# Designing a Minibinder for an Actinomycete Phospholipase/Carboxylesterase

The target is a phospholipase/carboxylesterase from Actinomycetes.

Target sequence: MIQEELWSRMRALPYTYMAPTLVSVSHARALHLAEGIGSAPPERFQRGREFAHLHPHHDGSLHLSVPDSVMEQVVDARWGVPHPVQDALLVFGPRDRDELEIVWFLVQESFGWVSAT

Starting minibinder, the first template: MSDDEDERDAAEVARLKARLDELRKQDPDEIPIEDFDAIFKEFLKIMMQLMALYRDTGSRERRDEVIDLFRQVRAHNGEVQAVRKRRSQ

The predicted pose of the binder on its target:
């Protein structure tokens, strides 16, 4: 399953832990950056240390914390929409393995941004 | 899907490939440190335009070309960013 492979890669990112989302539906799986890692200000996170979450199977979309320049370009490319309340990007879920690689690139950019020192 | 639409998609793939080829001419060890952000933005722009084309094209041939080019752009950006990281340490 494409969504499960995406989640498996996300969970394997270093210095992260899985916990319930603090900002979305109760079944969304969320990724948090470990305390003390990086020097990003709290404003780069959705809430607490949460920077990414994956919606349940029927949706497959993601919310990612990303820089404004990434947000603008993803939205211009019609691969996502901005979140109306939080400074986060909703990325449309990948439908096949090729799209998985595209979305995975965006997840890695999000991780880099929140974990930067 | 019309032949005109497929011709536009093919031309767009060719244009984006030419942009990648121009970026490949730069030696990452010669890039001024202050220019890496702009270069990353160019790689990102190319990748996002390929993502949009992937969703917009009705041709399997174009989608395969787009994915192949996306992988090439991503790989080269990865090489450039690895050099950036090394030079910034």

The structures are computed models, and whether each change helps or hurts binding is likewise a computer prediction that no experiment has confirmed.

## Helix 2 along Val74, Ala77 and Glu99

What happens when Tyr54, on the binder's helix 2, becomes arginine (Y54R)? The design is a poorer predicted binder, so the template stays as it is. Tyr54 rests against the target's Glu99. Arg54 forms salt bridges with the target's Asp96 and Glu99, but it also sits close to the target's Arg95, a like charge. Elsewhere, binder Met51 loses its backbone hydrogen bond to Trp79 of the target. The new attractions may not repay the repulsion and that lost bond.

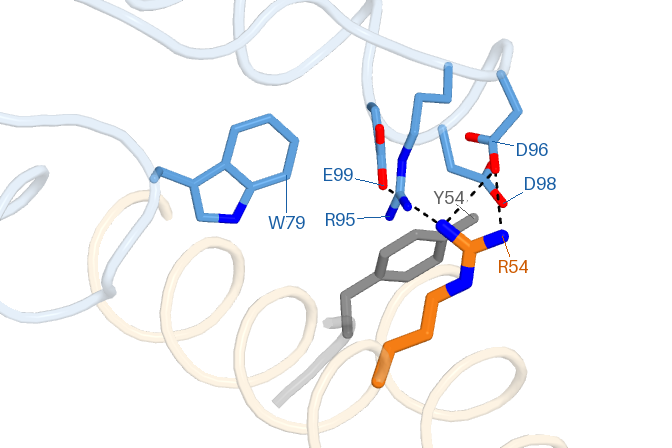
Close-up of Y54R, with the old side chain in gray, the new one in orange and the target's Trp79, Arg95, Asp96, Asp98 and Glu99 in blue. Each close-up shows one of several predicted models, with close polar atoms joined by dashes; the description keeps to bonds found in a majority of the models.

Can Met48, two turns earlier on the same helix, be swapped for a negatively charged aspartate (M48D)? Predicted affinity decreases sharply, and the change is dropped. In the template, Met48 lies against the target's Gln73 and Val74. The model offers no reliable placement for Asp48, so its contacts are unknown. A likely reason is that a charged side chain is a poor partner for a nonpolar valine.

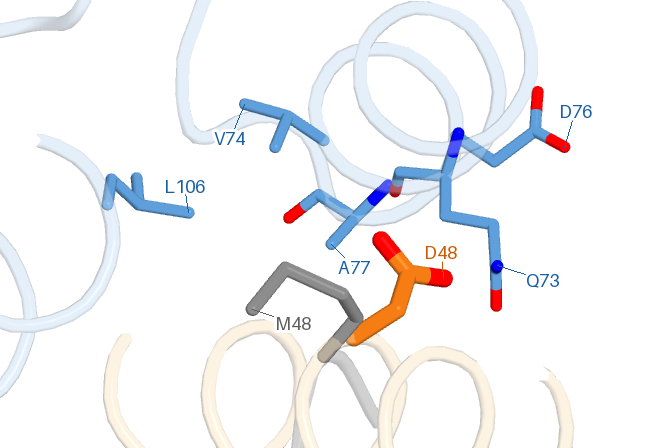
Close-up of M48D, laid onto the earlier design's pose, with the target's Gln73, Val74, Asp76, Ala77 and Leu106.

Is there room for a large ring at Ala52, also on helix 2 (A52F)? This change is expected to reduce affinity, and the template is kept. Ala52 touches the target's Ala77, one small side chain against another. Where Phe52 would go is uncertain in the model. The simplest inference is size: phenylalanine may be too bulky for a spot that alanine fills.

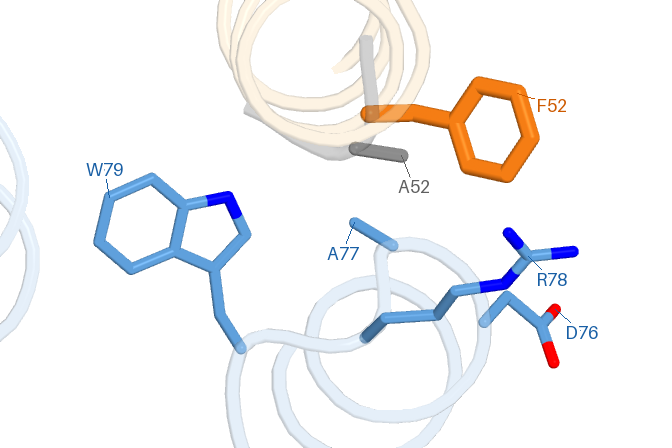
Close-up of A52F, with the target's Asp76, Ala77, Arg78 and Trp79.

## Helix 3 facing Asp98, Glu101 and Phe105

What if two residues turn greasy together, Lys45 on helix 2 and Arg74 on helix 3 (K45L + R74I)? The pair is a much poorer predicted binder and is not carried forward. Lys45 has only a fleeting contact with the target's Gln73. Arg74 does more: it forms a salt bridge with Glu101, hydrogen-bonds to that residue's backbone and lies against Phe105. Neither new side chain is placed reliably. Losing Arg74's charge beside Glu101 could contribute, but the two changes came together and the blame can't be divided.

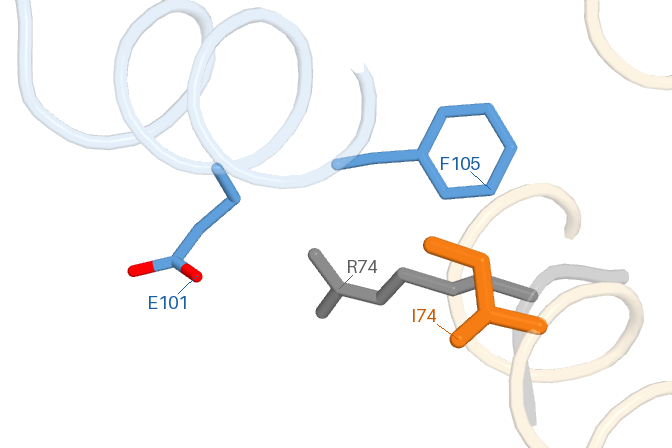
Close-up of R74I, with the target's Glu101 and Phe105.

Does it matter if Asn77, further along helix 3, becomes histidine (N77H)? Predicted affinity increases, and N77H joins the template. Yet neither Asn77 nor His77 keeps a lasting contact with the target, so the contacts don't explain the gain.

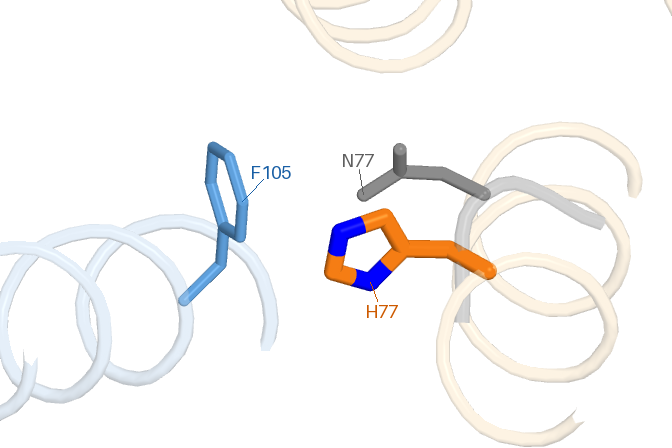
Close-up of N77H, with the target's Phe105.

How does Arg74 fare when it alone is replaced, this time by an aromatic residue (R74F)? Predicted affinity is essentially unchanged, and the template keeps its arginine. Arg74 now pairs with the target's Glu101, lies against Phe105 and hydrogen-bonds to Gln108. Phe74 gives up the salt bridge and the hydrogen bond, and instead packs against Trp104, Phe105 and Gln108. Aromatic packing may roughly make up for the lost polar contacts.

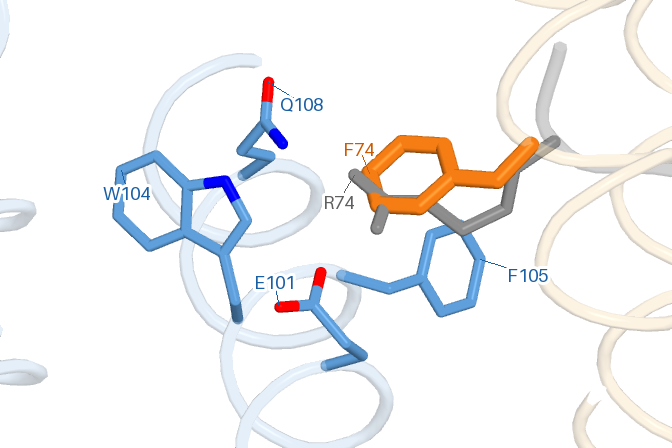
Close-up of R74F, with the target's Glu101, Trp104, Phe105 and Gln108.

Are isoleucine and leucine interchangeable at position 67, near the start of helix 3 (I67L)? The leucine design is a poorer predicted binder, so Ile67 stays. Both side chains rest on the target's Asp98 and Ile102. The binder's Asp64 also moves out of range of Asp98, which relieves a like-charge contact and so cannot easily account for the loss. A subtle difference in shape is possible, but the contacts don't show one.

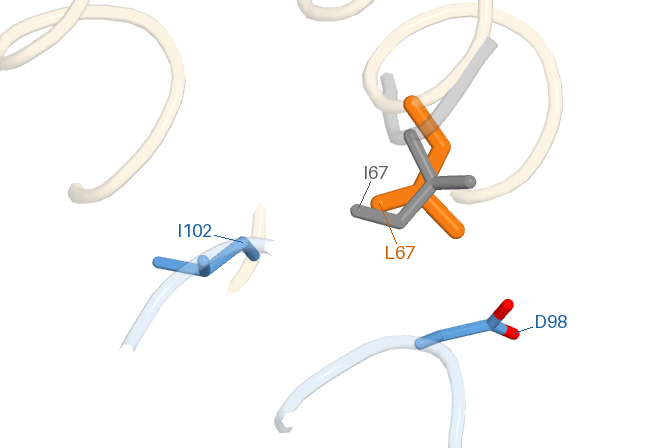
Close-up of I67L, with the target's Asp98 and Ile102.

## Helix 2 between Trp79 and Leu106

What do a charge at Met51 and a trimmed side chain at Tyr54 do together on helix 2 (M51K + Y54A)? The double change is expected to reduce affinity greatly, and the template is unaltered. Met51 makes a backbone hydrogen bond to the target's Trp79 and packs against Trp79, Ile102 and Leu106. Tyr54 spreads over Trp79, Asp98, Glu99 and Ile102. Neither replacement has a dependable position in the model. Lysine's charge suits the nonpolar surroundings of Met51 poorly, and alanine is too small to cover what tyrosine covers. Either could be responsible, or both.

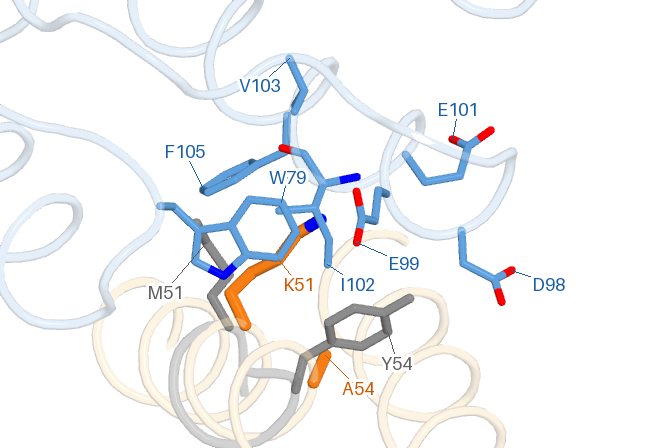
Close-up of M51K + Y54A, laid onto the earlier design's pose, with the target's Trp79, Asp98, Glu99, Glu101, Ile102, Val103 and Phe105.

Would a different nonpolar side chain serve at Met48, where aspartate was tried earlier (M48I)? This is a better predicted binder, and M48I enters the template alongside N77H. Met48 touches the target's Gln73 and Val74, while Ile48 holds on to Gln73 alone. Meanwhile, the side chain of binder Arg55 gains a hydrogen bond to the backbone of Arg78. That bond may help offset the lost contact, and the site plainly tolerates another nonpolar residue.

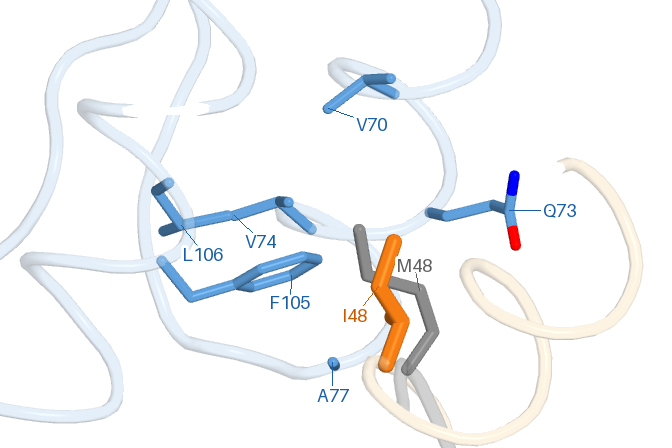
Close-up of M48I, with the target's Val70, Gln73, Val74, Ala77, Phe105 and Leu106.

## Helix 3 from Ile67 to its far end

Can a phenylalanine at Gln81, toward the end of helix 3, find something to hold (Q81F)? The prediction barely moves, and the template stands. Neither Gln81 nor Phe81 makes a lasting contact with the target, which fits the lack of effect.

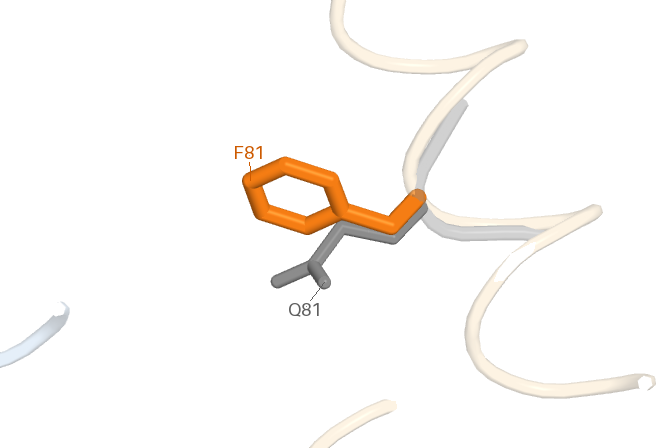
Close-up of Q81F, where no target residue is close enough to be drawn.

What about a charge reversal at Glu7 on helix 1, paired with a flexible methionine at Ile67 on helix 3 (E7R + I67M)? Predicted affinity increases, and both changes are carried forward. Residue 7 has no lasting contact with the target before or after. Met67 rests on the target's Asp98 and Ile102, just as Ile67 did. Nearby, binder Ile48 now reaches Val74, and Tyr54 touches Asp98. These extra contacts may help, but the design can't show which change earns the credit.

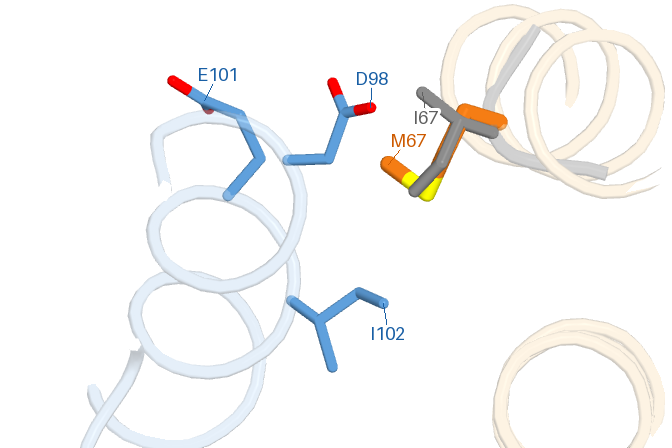
Close-up of I67M, with the target's Asp98, Glu101 and Ile102.

Does helix 3 need the long Arg74 if it gets a shorter polar residue there and a leucine at Gly78 (R74N + G78L)? Predicted affinity holds about level, and neither change is kept. Arg74's salt bridge with the target's Glu101 and its hydrogen bond to Gln108 disappear, and Asn74 only grazes Phe105. Residue 78 has no lasting contact in either form. The arginine's polar contacts may be worth little overall, although a hidden effect of G78L can't be excluded.

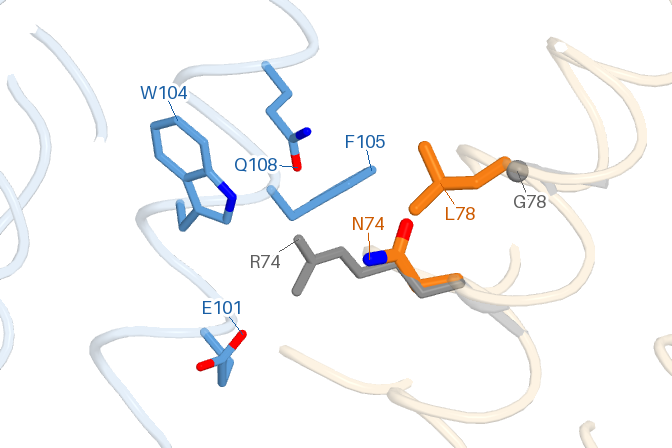
Close-up of R74N + G78L, with the target's Glu101, Trp104, Phe105 and Gln108.

## Helix 2's charged residues near Arg78 and Glu99

Can Asp56, on helix 2, grow slightly longer and keep its negative charge (D56E)? The predicted binding stays much the same, and the aspartate remains. Asp56 forms a salt bridge with the target's Arg78, while Glu56 has no lasting contact. Binder Leu44 also loses its touch on Glu109. Since the prediction hardly responds, this salt bridge may contribute little.

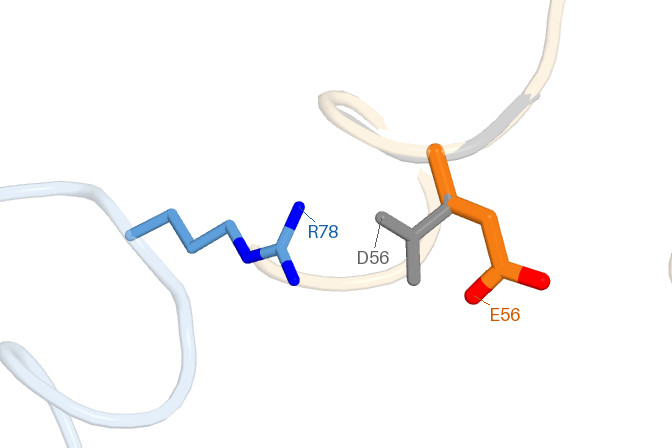
Close-up of D56E, with the target's Arg78.

What is lost if its neighbor Arg55 gives up its charge (R55Q)? Very little, by the prediction: affinity is about equal, and Arg55 stays in the template. Both side chains hydrogen-bond to the backbone of the target's Arg78 and pack on Trp79. Only the arginine pairs with Glu99, and only the arginine sits near the like-charged Arg95. Losing an attraction and a repulsion together may come out nearly even.

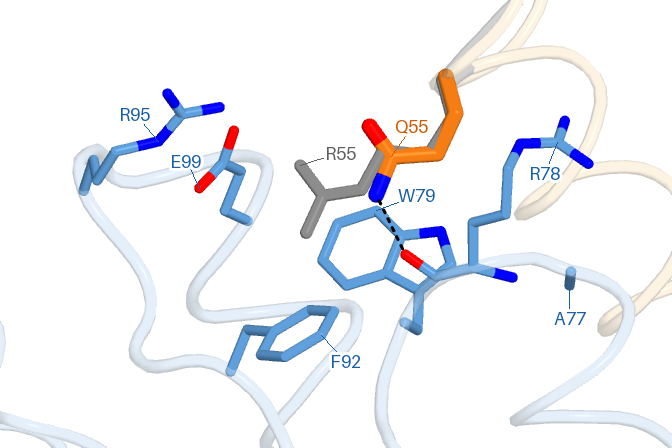
Close-up of R55Q, with the target's Ala77, Arg78, Trp79, Phe92, Arg95 and Glu99.

## Both helices around Asp98, Phe105 and Ala77

Asp64, at the start of helix 3, sits close to the target's Asp98, so does replacing it with an uncharged tyrosine pay off (D64Y)? No clear change is predicted, and the template is left alone. The like-charge contact goes, but Tyr64 finds no lasting contact of its own. The repulsion may have been weak to begin with.

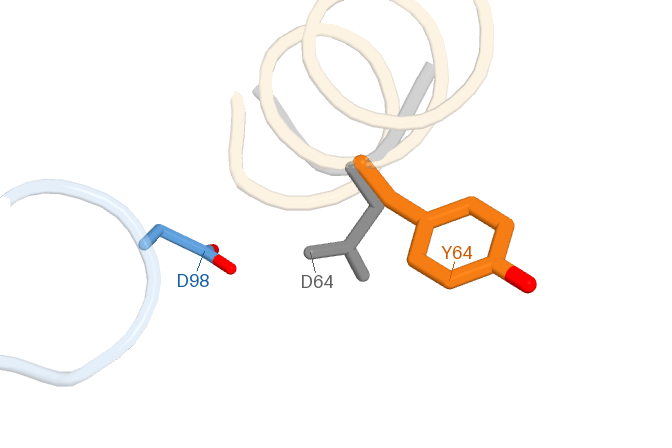
Close-up of D64Y, with the target's Asp98.

Does a much larger aromatic residue suit Met47 on helix 2 (M47W)? The design is predicted to bind about as well as the template, which keeps its methionine. Met47 packs on the target's Phe105. Trp47 does too, and adds packing on Ile102 and a hydrogen bond to that residue's backbone. Binder Arg63 gains salt bridges with Asp96 and Asp98, and His77 reaches Phe105. Against this, Met51 leaves Phe105 and Tyr54 leaves Asp98. Gains and losses may roughly cancel.

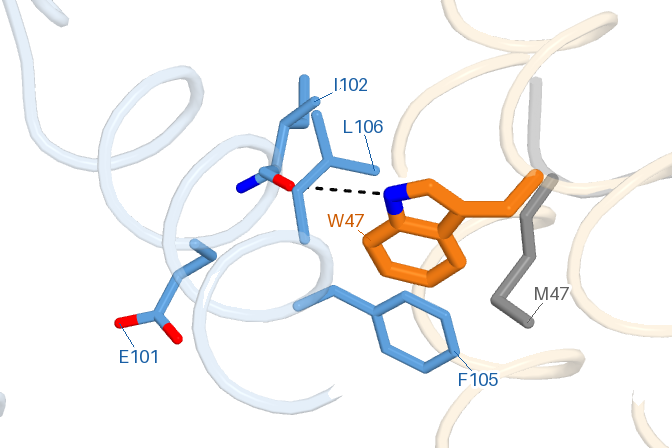
Close-up of M47W, with the target's Glu101, Ile102, Phe105 and Leu106.

What if Ala52 on helix 2 takes the largest side chain of all, while Phe70 on helix 3 is reduced to leucine (A52W + F70L)? Predicted affinity drops heavily, and the template is retained. Ala52 lies against the target's Ala77, and Phe70 packs on Ile102 and Phe105. Neither new side chain is placed with any certainty. Tryptophan's bulk beside Ala77 is a plausible cause, but the loss of Phe70's aromatic ring could also matter.

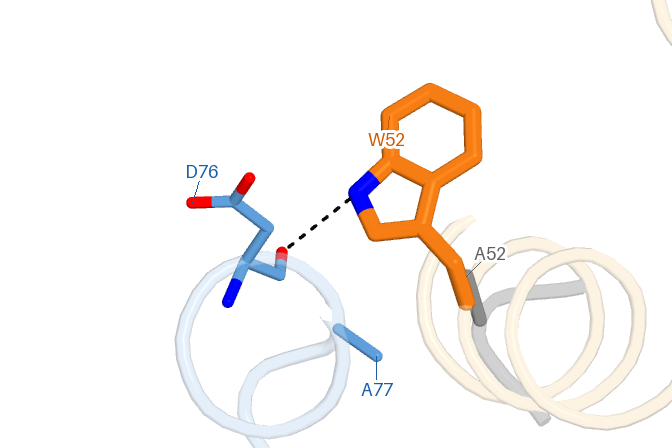
Close-up of A52W, with the target's Asp76 and Ala77.

Must Arg71, on helix 3, keep its charge opposite Asp98 (R71V)? Seemingly not: the prediction is nearly unchanged, though Arg71 stays. Its salt bridge with the target's Asp98 vanishes, and Val71 makes no lasting contact in its place. Binder Arg74 also loses its hydrogen bond to Gln108. These polar contacts may add little to the predicted binding.

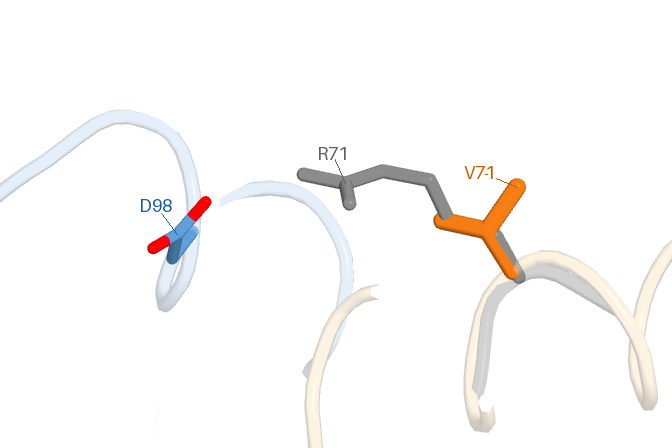
Close-up of R71V, with the target's Asp98.

The best design overall therefore carries E7R + M48I + I67M + N77H, and it is a far better predicted binder than the starting one.

Final binder sequence: MSDDEDRRDAAEVARLKARLDELRKQDPDEIPIEDFDAIFKEFLKIMIQLMALYRDTGSRERRDEVMDLFRQVRAHHGEVQAVRKRRSQ

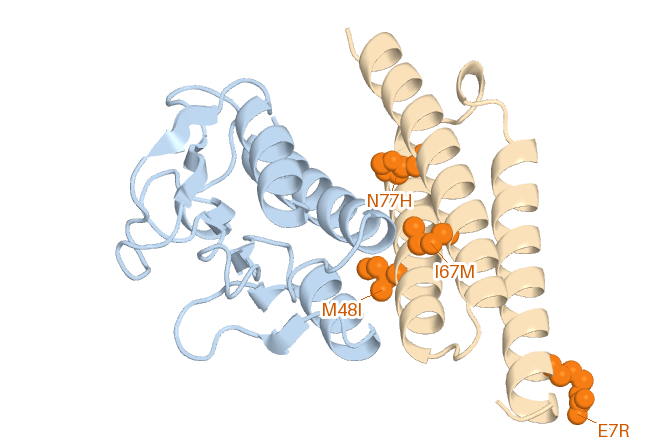
The whole final complex, with the target in pale blue, the binder in pale orange and the side chains that differ from the start as orange spheres.

## What this target wants from a binder

The predictions favor two binder helices laid across a largely nonpolar strip of the target, running from Val74 and Ala77 through Trp79 to Ile102, Phe105 and Leu106. Helix 2 supplies much of the contact. Position 48 favors a nonpolar side chain, with isoleucine ahead of methionine and aspartate strongly disfavored. Position 52 favors something as small as alanine: phenylalanine lowers the prediction, and tryptophan appears in a design that falls much further, though alongside F70L. Tyrosine is the best choice tried at 54. Arginine does worse there, and alanine was tested only together with M51K. That same pairing makes a charge at 51 look risky without proving it. Position 47 accepts methionine or tryptophan.

On helix 3, position 67 favors isoleucine over leucine, while methionine is favored only in combination with E7R. Phe70 packs on Ile102 and Phe105 and is worth keeping, though it was never tested alone.

The charged rim is more forgiving. Changes at Arg55, Asp56, Asp64 and Arg71 leave the prediction about level, so a salt bridge there is no guarantee of a gain. Arg74 can become phenylalanine, or asparagine alongside G78L, at little predicted cost, but isoleucine alongside K45L goes badly. Finally, N77H improves the prediction without a lasting contact, a reminder that the contacts don't account for everything. What to avoid, above all, is bulk against Ala77 and negative charge against Val74.